Designing a minibinder against 2-C-methyl-D-erythritol 2,4-cyclodiphosphate synthase

The target is bacterial 2-C-methyl-D-erythritol 2,4-cyclodiphosphate synthase.

Target sequence: MIGIGFDVHKLVEERPLVLAGVTIPSEKGALAHSDGDVILHALCDALLGAMGAGDIGDHFPDTDPQWKGASSSVFVHHVTLLMQERGLVIVNIDCTLVLQEPKIAAYKHEMKSAIAALCSIPESRVNIKATTNEHLGYVGRNEGVHAFVVCELQKL

Starting binder sequence: MVLKFILELEDAEVEVEIYDEDLGKLLADRYLAKARYRVKETGDSFTYQYLIKKKDVEDEEKLYAKARKMAEIHKLIFENQ

Computed backbone of the complex, before any changes:
Amino acid sequence: MIGIGFDVHKLVEERPLVLAGVTIPSEKGALAHSDGDVILHALCDALLGAMGAGDIGDHFPDTDPQWKGASSSVFVHHVTLLMQERGLVIVNIDCTLVLQEPKIAAYKHEMKSAIAALCSIPESRVNIKATTNEHLGYVGRNEGVHAFVVCELQKL
Amino acid sequence: MVLKFILELEDAEVEVEIYDEDLGKLLADRYLAKARYRVKETGDSFTYQYLIKKKDVEDEEKLYAKARKMAEIHKLIFENQ
Repeated sequence: MIGIGFDVHKLVEERPLVLAGVTIPSEKGALAHSDGDVILHALCDALLGAMGAGDIGDHFPDTDPQWKGASSSVFVHHVTLLMQERGLVIVNIDCTLVLQEPKIAAYKHEMKSAIAALCSIPESRVNIKATTNEHLGYVGRNEGVHAFVVCELQKL
Repeated sequence: MVLKFILELEDAEVEVEIYDEDLGKLLADRYLAKARYRVKETGDSFTYQYLIKKKDVEDEEKLYAKARKMAEIHKLIFENQ
């Protein structure tokens, strides 16, 4: 069972940049009701998609004040609980981050470990890839960030 | 930390710590469990997390039954990587 998730956030000054549960030093961070973790949001959508269970907005509406300022790890816990109740296990998670600044190579290992811990899977089942947008468009002007996540689930 | 206990299995020991973490309104009736599974013969270990209903922590039979189920699931996940 294959799922794909995509998320985008506006980058603004004086907000923290949280990616895959890791706070990364940055002049800009995500403008969001939650911590704006674009990777964990895309991960939730990928997992929900693989289950045929809708999208993150169906489960955690932006109009619900209980999610204001919430850590995206809460969303991952809810989605992994739903996955476990359906007798499903994660085979693989493959993440692509499109971000002009800052460089995140130094944080990839910590990000991979954080996702693996949140999902209760070996680190070997998680991959993190990053690229710039070659200074093109709003991502290239450091005005936004994209994340893509592909996952495979199987019956336990 | 709310509680810590050890689940003893034939070939393994599982150390479980239960936390009252803020998981949001939809999961307010849940604790977060953090577990370490250690294989007795080799000493190899791995860690995992799961959720447990707060009321089930007060029922020893349900507490250990959930811990055993989650240990079985994660043993399969980590041994078949």

All structures and outcomes described here are computed predictions, and none has been tested by experiment.

The first design makes two substitutions in the binder, L26F and I77W, and is predicted to bind far worse than the starting sequence. Originally, loop residue L26 rests against target W67, while I77, in the second helix, touches target V89 and I121 and forms a backbone hydrogen bond to target R125. The variant has no reliable modelled pose. The larger aromatic rings may not fit, but neither can be blamed individually. The starting binder remains the current lead.

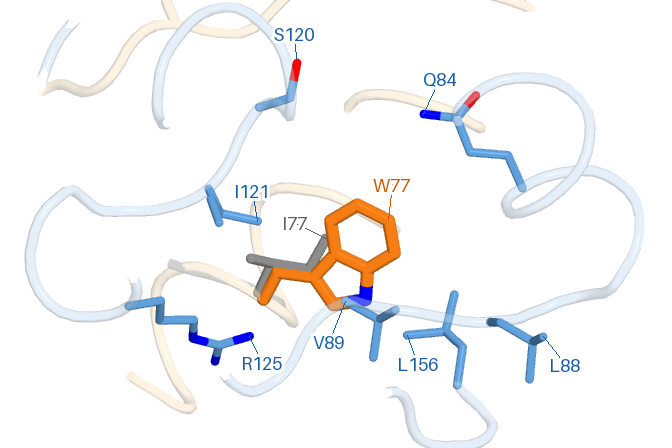
I77W is overlaid on the earlier pose near target V89, I121 and R125, with the old side chain gray, the new one orange and target residues blue. Throughout, dashed lines are the polar contacts of just the one model drawn; some don't hold up in repeat predictions, and the text doesn't count them.

The loop substitution K25P is predicted to bind better and becomes the current lead. K25 touches target Q66 and hydrogen bonds to it through the backbone. Proline gives up that bond but lies against both Q66 and W67, and binder L23 and L27 gain contact with target H77. Because proline restricts backbone rotation, it may hold the loop in a shape that presents these leucines to the target.

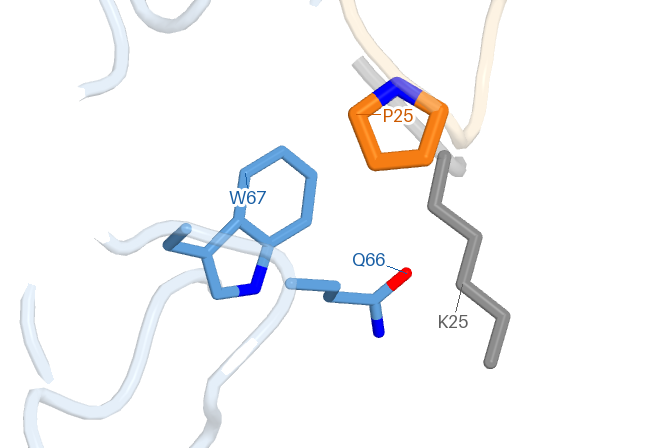
K25P is shown beside target Q66 and W67.

K66M and I77V, both in the second helix, together outperform the current lead in silico and are carried forward. K66 has no consistent partner, and methionine only grazes target Q84. Valine, one carbon smaller than isoleucine, keeps the contacts with target V89 and I121. Elsewhere, binder R30 meets target L81 and binder L32 and L51 meet target H77, although binder Q81 loses its hydrogen bond to target S124. The binder may settle more closely against the target, but the contribution of each substitution is unresolved.

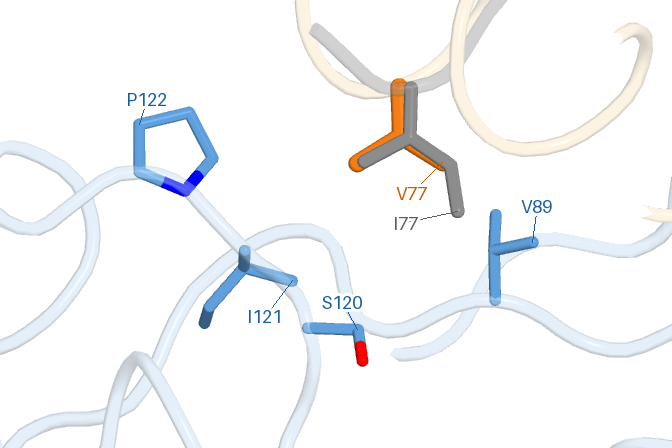
I77V is shown with target V89, S120, I121 and P122.

Combining H74Y and F78L in the same helix gives a poorer predicted binder, and the pair is dropped. Tyrosine makes fuller contact with target S120 than H74 does. However, F78 spans target S120, I121 and P122, whereas leucine reaches only P122. Binder L51 also loses target H77, binder V77 loses target I121, and binder Q81 loses a hydrogen bond to target R125. Reduced coverage of the target loop is a plausible cause, though the tyrosine may share responsibility.

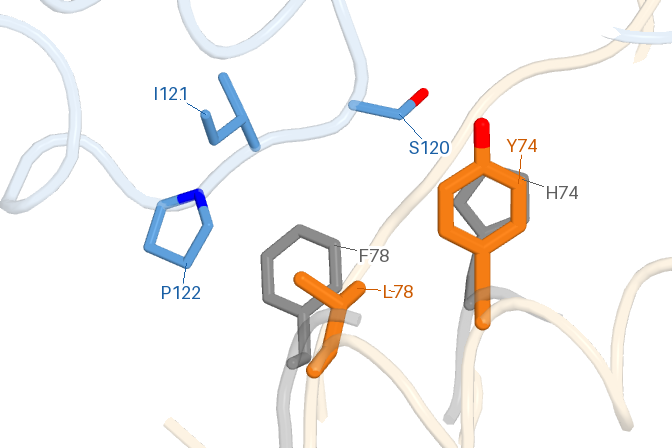
F78L and H74Y are shown against target S120, I121 and P122.

L51F, in the fourth strand, is predicted to be advantageous and enters the current lead. Leucine touches target H77 and L81 and makes a backbone hydrogen bond to target Q84. Phenylalanine retains all of these and extends to target T80, suggesting that this helix face has room for a broader hydrophobic group. Binder L27 also gains target L81, while the contacts of binder P25 with target Q66 and binder L32 with target H77 disappear.

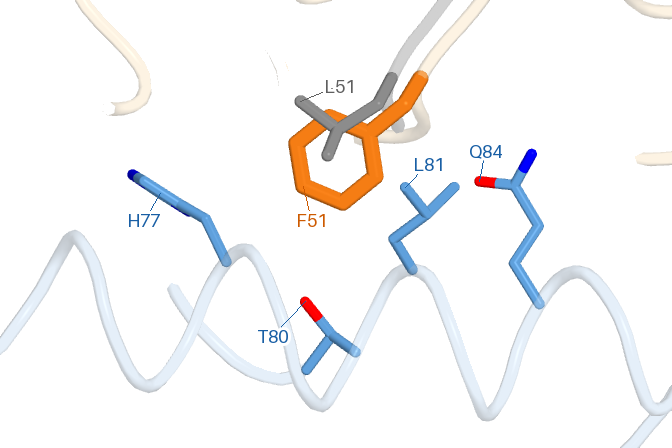
L51F is shown among target H77, T80, L81 and Q84.

The design carrying L23V underperforms in silico, so leucine stays. Either residue at this loop position touches target H77, and the contacts do not explain the difference.

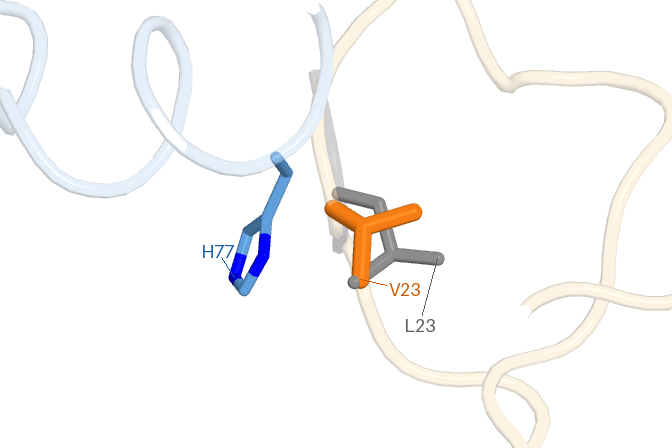
L23V is shown next to target H77.

H74F together with V77I is predicted to bind worse, and neither is kept. Phenylalanine rests on target S120, which histidine only brushes, while the restored isoleucine keeps target V89 but loses I121. As with H74Y, added contact with S120 comes without an overall gain, but both aromatic substitutions are paired with a second change, so their own effects remain uncertain.

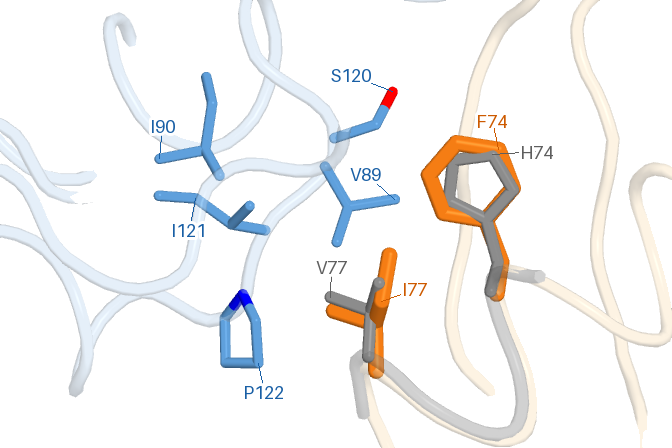
V77I and H74F are shown near target V89, S120 and I121.

On its own, F78M is predicted to be damaging and is discarded. Methionine retains target P122 but loses S120 and I121. Binder V77 also parts from target I121, and binder Q49 loses a hydrogen bond to the backbone of target L118. Hydrophobicity alone seems insufficient here: a flexible chain probably cannot cover the target loop as a flat, rigid ring does.

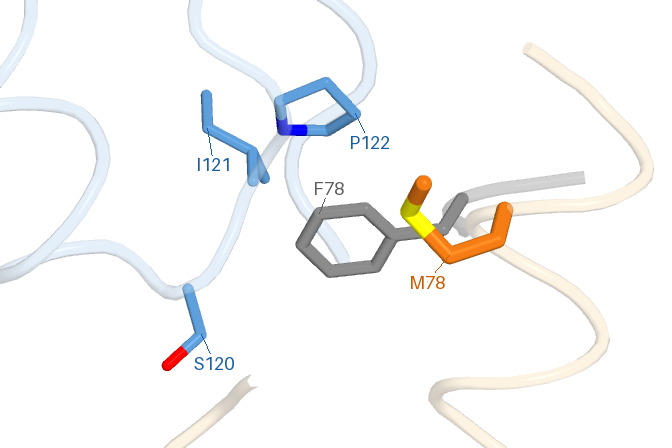
F78M is shown with target S120, I121 and P122.

Shortening a loop side chain with L27V yields a poorer predicted binder, leaving the current lead unchanged. Leucine reaches target H77, H78 and L81, but valine touches only L81. New contacts from binder P25 to target Q66 and binder F51 to target Q84 do not make up the deficit. The extra length of leucine appears necessary to reach the histidines.

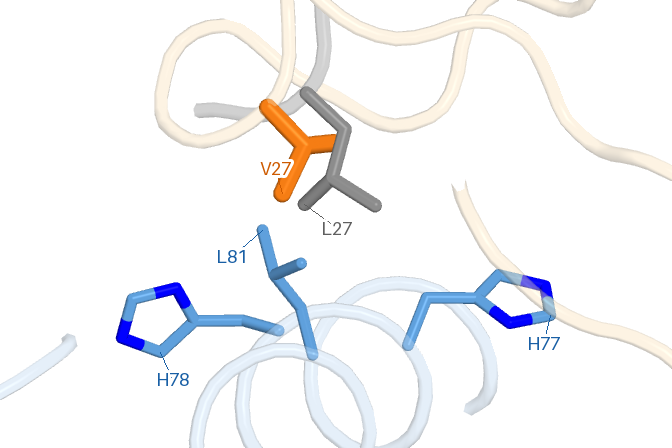
L27V is shown beside target H77, H78 and L81.

Y48Q and Y50N, in the fourth strand, are together predicted to bind far worse and are rejected. The tyrosines make only glancing contact, with target S120 and Q84 respectively; glutamine touches S120 more fully, and asparagine remains marginal. Their neighbors suffer, as Q49 loses its bond to the target L118 backbone and F51 loses both target T80 and its backbone bond to target Q84. This occurs despite new contacts from binder F46 to target I121 and binder F78 to target R125. One or both tyrosines may support the strand, since aromatic residues generally suit β-structure better than asparagine does.

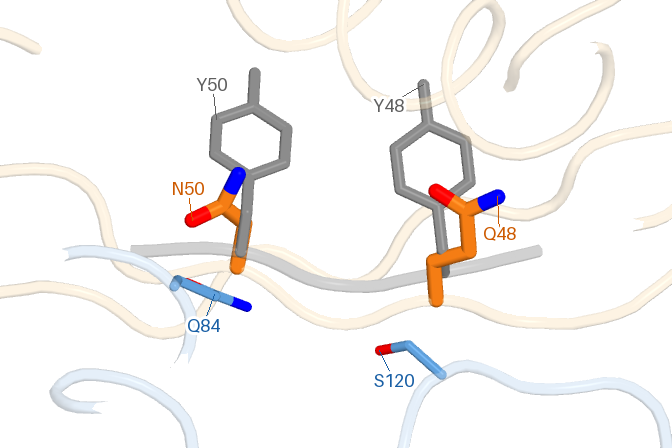
Y48Q and Y50N are shown with target S120 and Q84.

F78Y underperforms the current lead in silico and is not retained. Tyrosine adds only a hydroxyl group, yet the packing against target S120, I121 and P122 gives way to no persistent contact. The site may lack either the space or a hydrogen bonding partner for that polar tip.

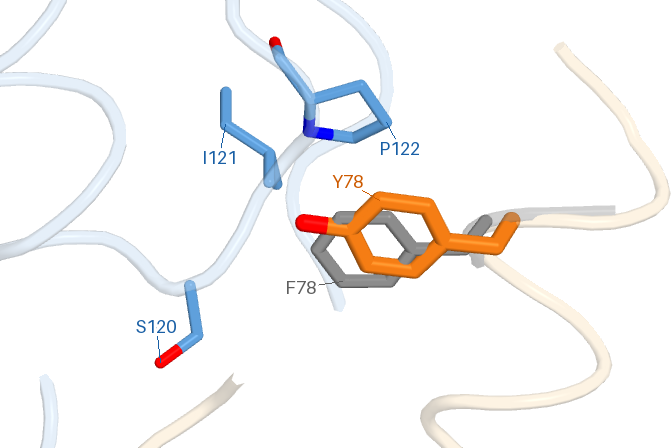
F78Y is shown near target S120, I121 and P122.

The strand substitution Q49N is predicted to bind worse, so glutamine remains. Both residues hydrogen bond to target S120 through their own backbone, but only the glutamine side chain bonds to the backbone of target L118. Asparagine offers the same amide on a chain one methylene shorter and probably cannot bridge the gap.

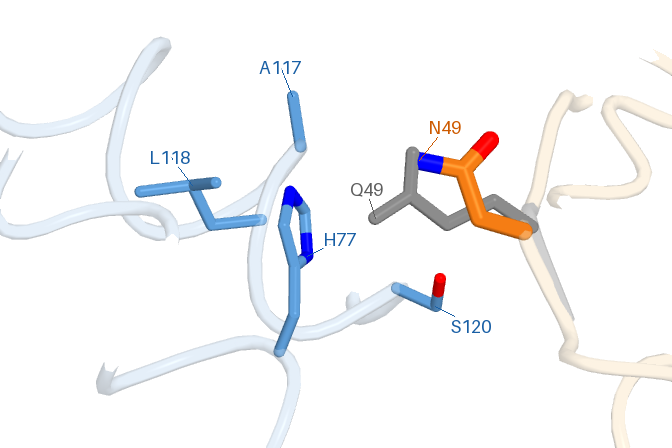
Q49N is shown with target A117, L118 and S120.

Pairing P25E with Q49S produces a far poorer predicted binder, which is set aside. Glutamate loses the contact that proline makes with target W67 and merely skims Q66. Serine, like asparagine, keeps the backbone bond to target S120 but misses target L118. A looser loop and a lost hydrogen bond could both contribute, in proportions this design cannot reveal.

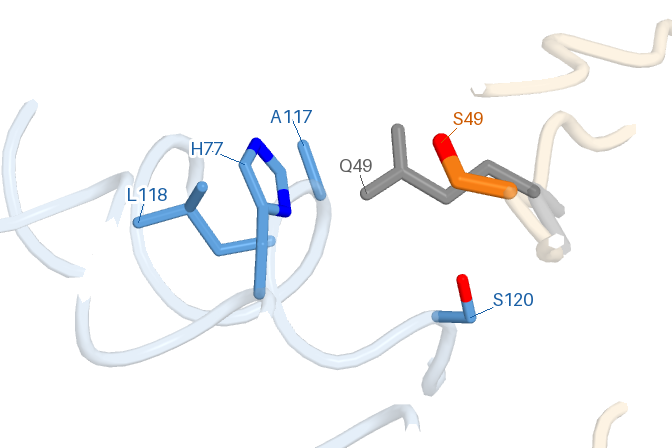
Q49S is shown near target A117, L118 and S120.

F78Y combined with Q81H is predicted to be damaging, and the current lead stands. Tyrosine keeps only a faint touch on target P122 in place of the broad contact of phenylalanine. At the binder's C-terminus, Q81 rests on target P122 and hydrogen bonds to target S124 and R125; histidine lies against P122 and R125 without those bonds. Since F78Y is already unfavorable alone, the cost of Q81H, if any, is unclear.

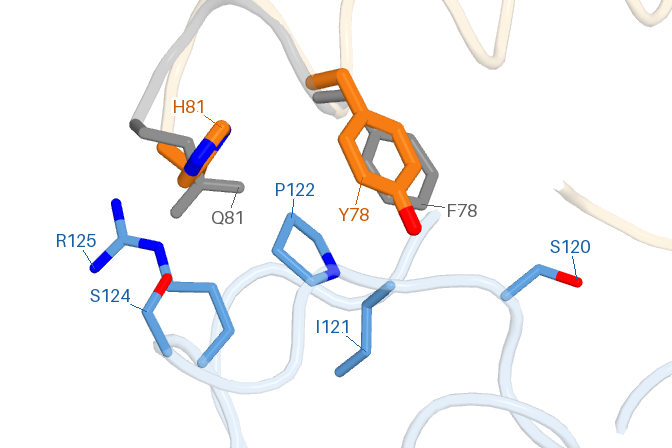
Q81H and F78Y are shown with target P122, S124 and R125.

F78P underperforms by a wide margin in silico and is discarded. Proline leaves target S120, I121 and P122 and only grazes target R125 and Q154. The surrounding contacts rearrange: binder I73 trades target L156 for V89, binder V77 trades target I121 for R125, and binder Q49 loses its bond to target L118. A new salt bridge between binder E79 and target R125 does not rescue the design. Besides removing the aromatic ring, proline lacks a backbone NH and may distort the end of the helix.

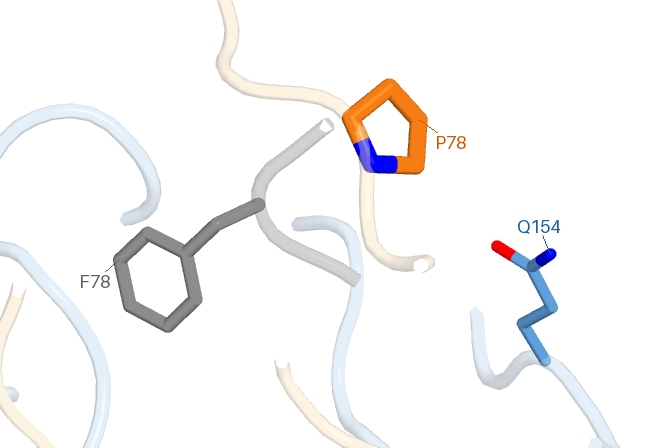
F78P is shown near target Q154, with the earlier binder overlaid on the new pose.

L26S in the loop and R30Y in the third strand together give a better predicted binder, which becomes the current lead. L26 lies against target W67 and H78; serine gives up W67 but keeps H78 and adds a hydrogen bond to it. Tyrosine preserves the contact of R30 with target L81 and replaces its salt bridge to target E85 with a hydrogen bond. Binder P25 regains target Q66 and binder F51 adds packing against target Q84, although the bond from binder Q49 to target L118 is lost. Both hydroxyl-bearing residues plausibly suit this partly polar helix face, but the gain belongs to the pair.

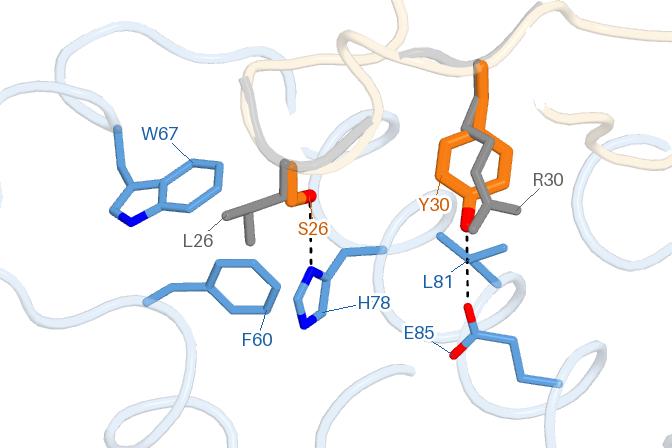
L26S and R30Y are shown among target W67, H78, L81 and E85.

In this new background, F78Y is again predicted to bind worse and is not adopted. Tyrosine barely reaches target P122, where phenylalanine covers S120 through P122, and binder L76 loses target L156. The repeated result suggests that the preference for phenylalanine is local and survives changes elsewhere in the interface.

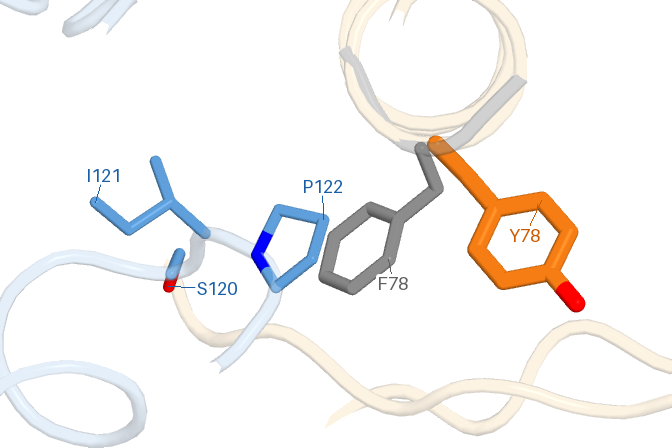
F78Y is shown against target S120, I121 and P122.

The best design overall carries K25P, L26S, R30Y, L51F, K66M and I77V. It is predicted to bind far better than the starting binder, and its interface is modelled with confidence.

Final binder sequence: MVLKFILELEDAEVEVEIYDEDLGPSLADYYLAKARYRVKETGDSFTYQYFIKKKDVEDEEKLYAMARKMAEIHKLVFENQ

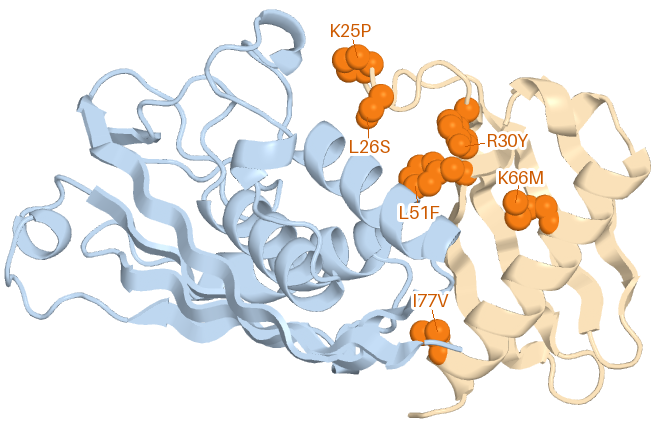
The final complex is shown with the target pale blue, the binder pale orange and the side chains that differ from the start as orange spheres.

The predictions favor a binder that covers both the target helix from H77 to E85 and the target loop from S120 to P122. Against the helix, they favor phenylalanine at binder position 51 and leucine over valine at 23 and 27, with proline at 25 beside target Q66 and W67. Serine at 26 and tyrosine at 30 are favored as a pair, offering hydrogen bonds to target H78 and E85.

Against the target loop, the clearest predicted preference is phenylalanine at binder position 78; methionine, tyrosine and especially proline are best avoided. Glutamine is favored over asparagine at 49, although its bond to target L118 is absent from the best design. Evidence from paired substitutions more tentatively supports a compact valine at binder position 77 against target V89 and I121, and keeping binder H74 and Q81. It also argues against introducing bulky aromatics at 26 and 77 together, or replacing both Y48 and Y50 with amides, since residues that scarcely touch the target may still position those that do.